Biochemist: This site mixes greasy side chains with charges and exposed backbone, so a binder has to cover the hydrocarbon without stranding polar groups. The target is the DUF4219 domain-containing protein of Austropuccinia psidii MF-1, possibly just one domain of it.

Target: MNEKTLEIKDISSIPILDGTNYGHWQMRMKIYLRSRDLLDVCEKSRINDASTSASNRWSKASFEAINIITTRLTERVFREIINSETIENSHLLWSKISEQYASKRAVNRGRV

Starting nanobody: QVKLEESGGGLVQAGRSLRLSCAASEHLDDFVLMGWFRQAPGKERESVAVINLRIDIPSYADSVKGRFTISRDNAKKTLYLQMNSLKPEDTAVYYCAAELRSQPGSFSWGQGTQVTVSS

Structural biologist: Every structure and outcome here is a computed prediction, untested by experiment. Numbering runs sequentially along each chain, with no antibody scheme. The binder's CDR2 lies against target N67, T70 and F78, its CDR1 touches T71, and its CDR3 reaches I8, I16, R72 and E75.

Biochemist: Is R54->Y/I57->K in CDR2 a predicted gain or loss?

Structural biologist: A gain, making it the best design so far. Y54 gives up arginine's salt bridge to target E75, but packs against T70, E75 and F78 and hydrogen-bonds to the L73 and E75 backbone. K57 rests on target N67, which isoleucine only grazed. Either mutation could be responsible.

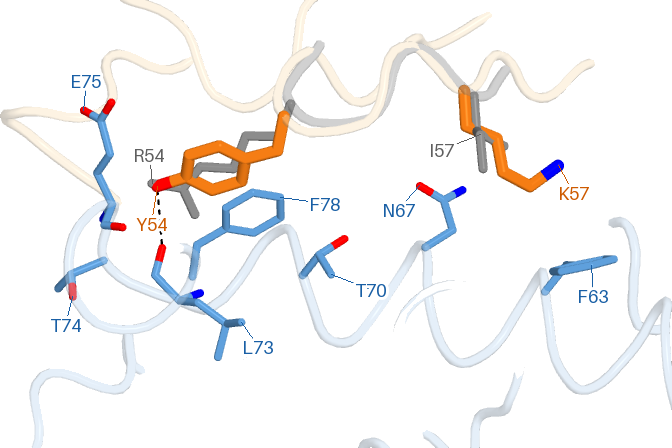
R54->Y/I57->K near target N67, E75 and F78, with old side chains gray, new ones orange and target residues blue. These views use one predicted model apiece and draw its polar contacts as dashes; a bond that most other predictions lack is treated as absent in the text.

Biochemist: Building on that, how does I55->T/P104->W look?

Structural biologist: Very poor; predicted binding falls sharply, and no reliable pose emerges. I55 lay against target N67 and F78, and P104 against I16. Threonine may be too polar, or tryptophan too bulky.

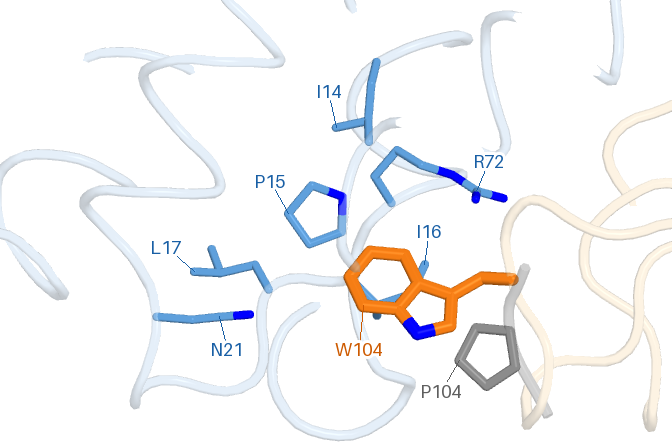
P104->W, laid onto the earlier pose, near target I16 and R72.

Biochemist: Is L33->D/E99->D beneficial, detrimental or neutral?

Structural biologist: Strongly detrimental, as modelled. L33 covered target T71, and E99 paired with R72. The binder now sits differently, with D33 hydrogen-bonding to target S45 and H91, and D99 against target I47. Burying a charge or shortening the acid could each disfavor the original pose.

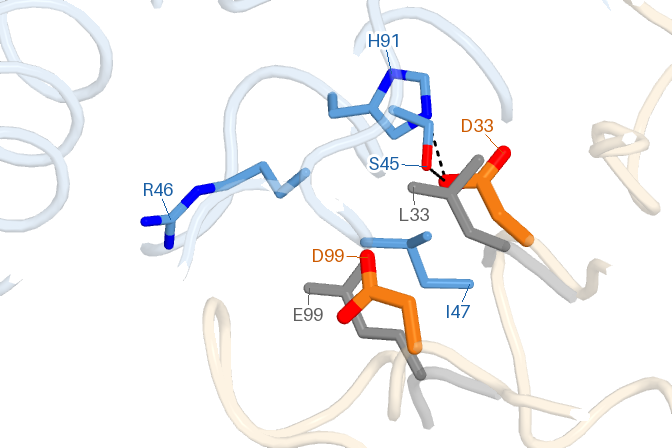
L33->D/E99->D near target S45, I47 and H91, with the old binder laid onto the new pose.

Biochemist: Does I55->V/S59->G make a better or worse binder?

Structural biologist: A much worse one, by prediction, with no dependable placement. Valine offers target N67 and F78 less hydrocarbon. S59 only brushed target K4, T5 and L6, but glycine might loosen the binder's backbone.

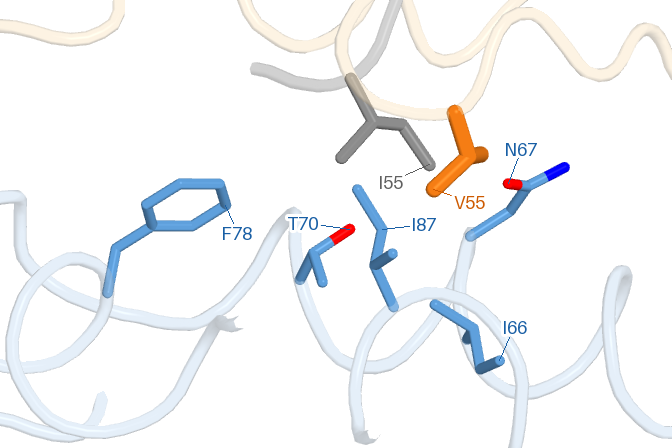
I55->V near target N67, F78 and I87.

Biochemist: Is I55->H/S59->N bad news?

Structural biologist: Yes, predicted binding suffers badly, and the pose is uncertain. A polar ring may suit target F78 less than isoleucine does, though asparagine near target T5 could also be the problem.

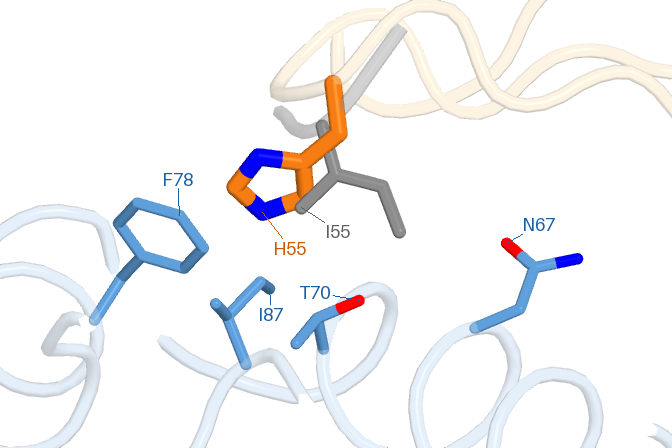
I55->H, laid onto the earlier pose, near target N67 and F78.

Biochemist: Does V32->L/S59->R make the binder less effective?

Structural biologist: Yes, far less in the model, which finds no convincing pose. V32 sat on target T71 and S59 beside K4 to L6. Both side chains grow, so crowding is plausible.

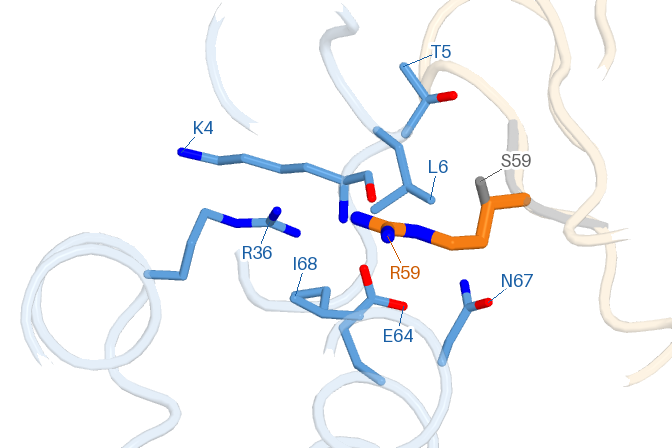
S59->R, laid onto the earlier pose, near target K4, T5 and L6.

Biochemist: Would V32->P/R101->P be a gain or a loss?

Structural biologist: A large predicted loss, without a trustworthy pose. The mutant replaces the valine on target T71 and removes R101's salt bridge to E75. Prolines may also distort CDR1 and CDR3.

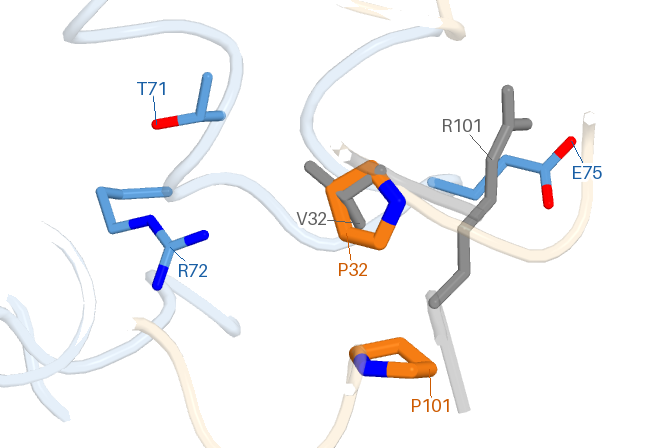
V32->P/R101->P, laid onto the earlier pose, near target T71 and E75.

Biochemist: How does K57->N/S59->Y look?

Structural biologist: Poor; computed binding deteriorates greatly. N57 still meets target N67, while Y59 skims E7, E64 and N67 instead of K4 to L6. The binder shifts, perhaps to accommodate the ring, and its framework gains contacts with target N2 and K4 that apparently don't compensate.

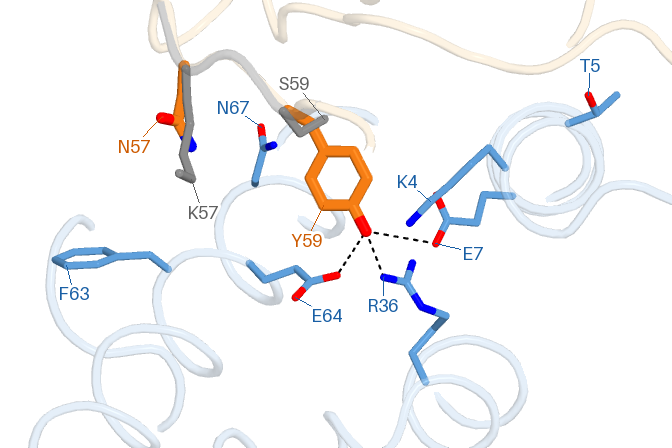
K57->N/S59->Y near target E7, E64 and N67.

Biochemist: Which label fits G105->E/F107->Y in CDR3?

Structural biologist: Detrimental, and heavily so in the prediction. Y107 keeps phenylalanine's packing on target I8 and S12. E105 brushes I14 to I16 as well as glycine's neighbors, S12 and R72, without forming a salt bridge. Binder Y60 and A61 even gain backbone hydrogen bonds to target T5, so the contacts don't explain the drop.

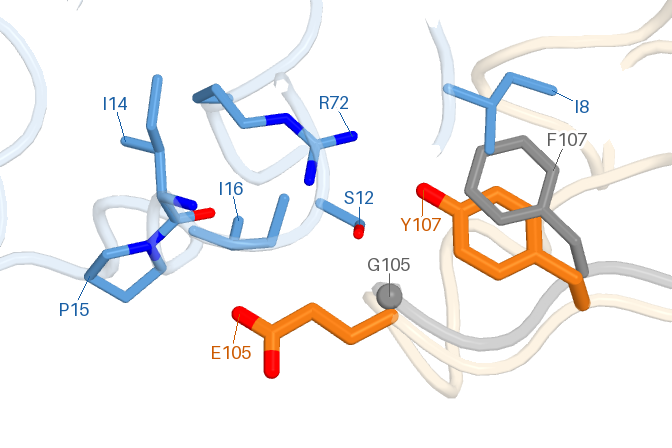
G105->E/F107->Y near target I8, S12, I16 and R72.

Biochemist: Better or worse with S59->A/F107->Y?

Structural biologist: Far worse, the model predicts, and it cannot place the binder with confidence. One hydroxyl disappears near target T5 and another appears near the greasy I8. Either might matter.

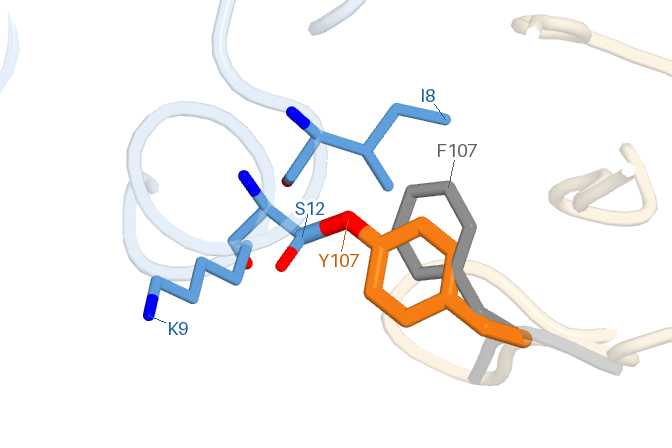
F107->Y near target I8, K9 and S12.

Biochemist: Is V50->F/E99->K bad news?

Structural biologist: Yes, expected binding drops steeply, with no credible pose. Lysine replaces the acid paired with target R72, which should turn attraction into repulsion. Phenylalanine also adds bulk where V50 lightly touched target L6.

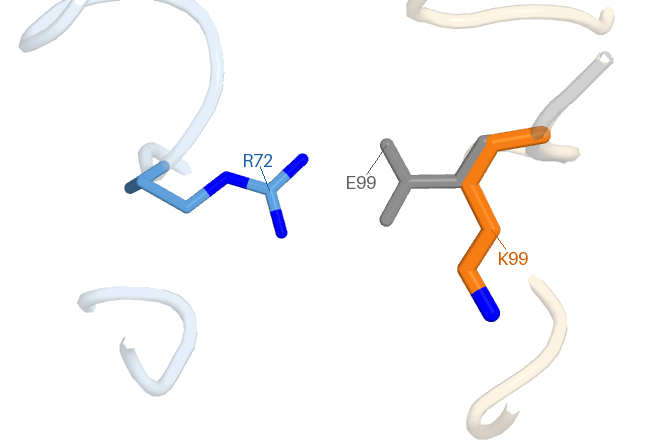
E99->K, laid onto the earlier pose, near target R72.

Biochemist: Is the binder less effective with K57->R/F107->Y?

Structural biologist: Yes, much less, as computed. Yet where lysine rested on target N67, R57 packs against F63 and I87, hydrogen-bonds to N67 and I87, and pairs with E88. Y107 keeps target I8 and trades S12 for K9. The contacts don't account for the loss. Every mutant with Y107 fares badly, though none tests it alone.

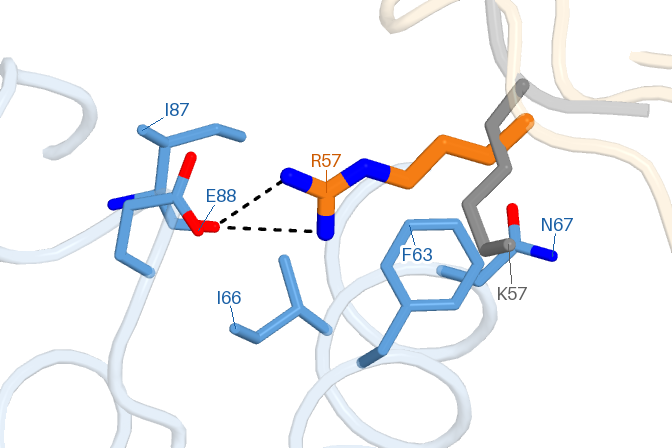
K57->R near target F63, N67, I87 and E88.

Biochemist: Gain or loss for K57->Y/Q103->N?

Structural biologist: A predicted gain, and this becomes the best design so far. Y57 keeps target N67 and adds packing against F63. Neither residue at binder position 103 makes steady contact, so the aromatic pairing is the likelier cause, although it isn't isolated.

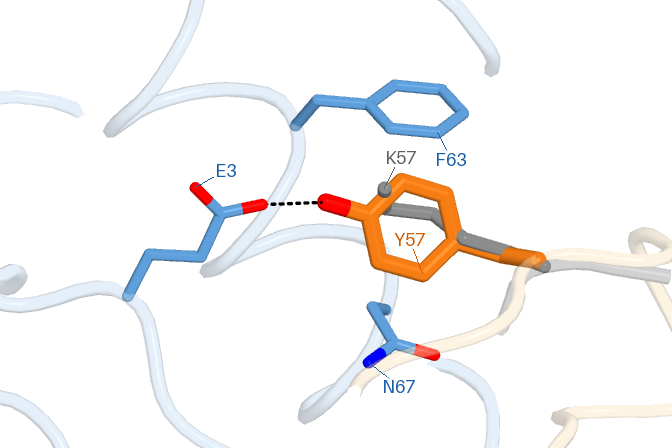
K57->Y near target F63 and N67.

Biochemist: On that new background, how does V32->L/R101->D look?

Structural biologist: Very poor for predicted binding. D101 puts a negative charge beside target E75, where arginine made a salt bridge, so repulsion probably contributes. L32 only grazes T71, which valine packed against, and binder Y54 loses its packing on T70.

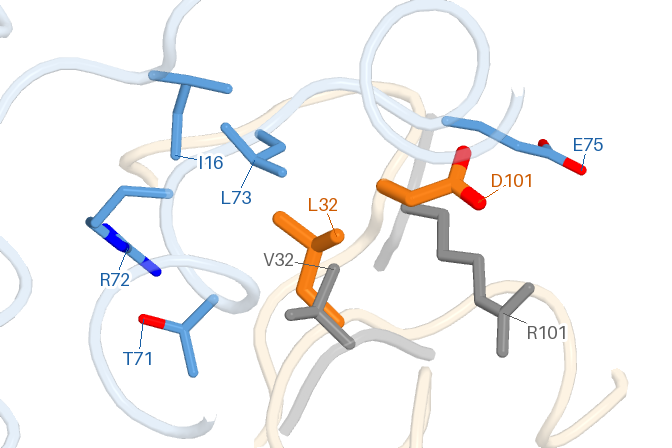
V32->L/R101->D near target T71 and E75.

Biochemist: How would you label Y57->L/F107->M?

Structural biologist: Severely detrimental, in the model. L57 retains target N67 but loses F63, while M107 still covers I8. Binder L33 and V50 gain packing on target I8 and L6, respectively, yet seemingly can't make up for the two lost rings.

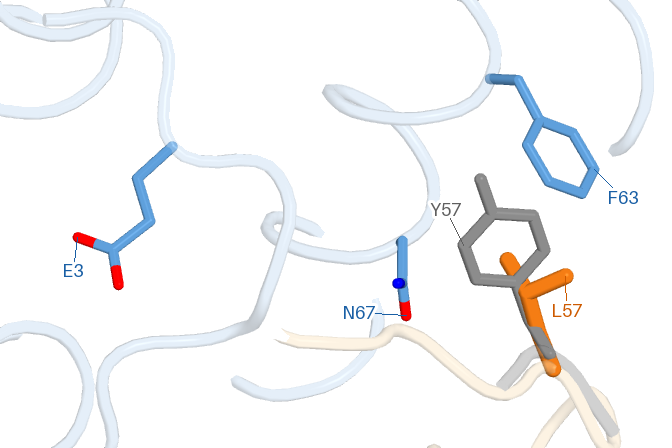
Y57->L near target F63 and N67.

Biochemist: Does P104->L/G105->S give a better or worse binder?

Structural biologist: Neither; predicted binding stays comparable, and the best design so far stands. L104 touches target I16 more lightly than proline did, and S105 grazes I16 along with glycine's neighbors, S12 and R72. This part of CDR3 seems to tolerate some change.

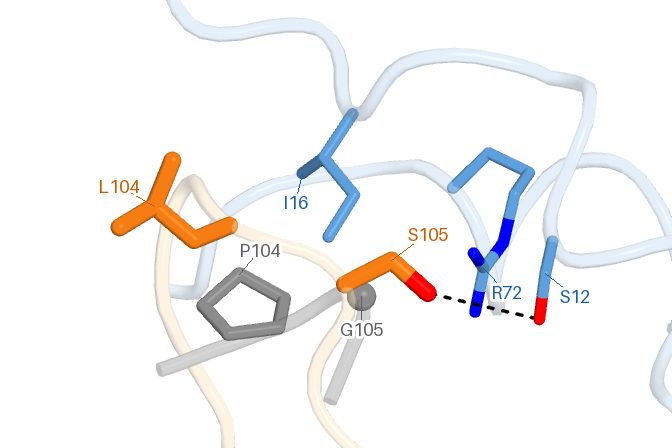
P104->L/G105->S near target S12, I16 and R72.

Biochemist: Is Y54->R/P104->Q bad news?

Structural biologist: No, good news: predicted binding rises, and both mutations are kept. R54 gives up tyrosine's packing on target E75 for the original salt bridge, bonds to the T70 and L73 backbone, and still covers F78. Q104 keeps I16 and adds hydrogen bonds to the T71 and L73 backbone, which proline cannot donate. Binder S47 and S59 also gain backbone bonds to target E7 and T5. Since both directions of the swap at 54 occur in improved mutants, neither residue is shown to be superior.

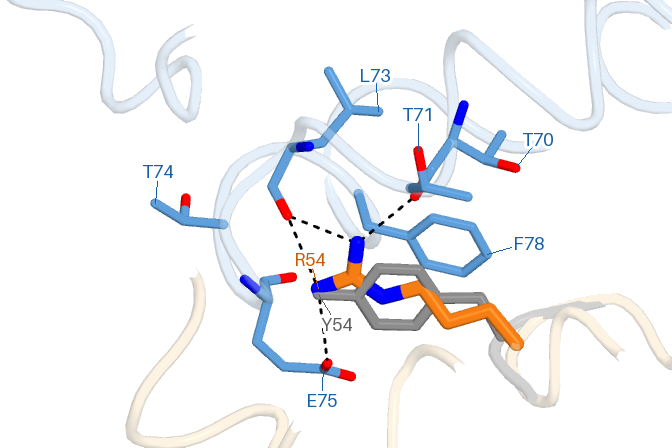
Y54->R near target T70, L73, E75 and F78.

Biochemist: Which design is best overall?

Structural biologist: That last mutant, which differs from the start by I57->Y/Q103->N/P104->Q. It is predicted to bind far better, with a confidently modelled interface.

Final design: QVKLEESGGGLVQAGRSLRLSCAASEHLDDFVLMGWFRQAPGKERESVAVINLRIDYPSYADSVKGRFTISRDNAKKTLYLQMNSLKPEDTAVYYCAAELRSNQGSFSWGQGTQVTVSS

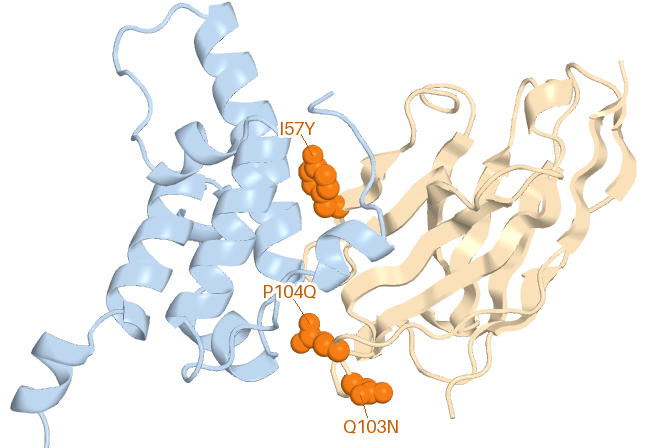
The final complex, with the target pale blue, the binder pale orange and side chains that differ from the start as orange spheres.

Biochemist: So what does this target want from a binder?

Structural biologist: The predictions favor hydrophobic cover with complementary polar groups, though paired mutations leave individual roles uncertain. In CDR2, that means isoleucine at 55 against target F78 and I87, an aromatic ring at 57 against F63, and arginine or tyrosine at 54 to cover F78 while bonding to backbone. Binder N52 hydrogen-bonds to target N67 and T70, and a small serine at 59 fits beside T5.

Binder V32 and L33 cover target T71, while F37, F107 and W109 gather around I8. In CDR3, the models favor glutamate at 99 for target R72, arginine at 101 for E75, and glutamine at 104 to reach the backbone while touching I16.

They argue against reversing those charges, making 33 or 55 polar, and replacing V32, S59 or F107, even conservatively. Extra contacts alone are no assurance of better predicted binding.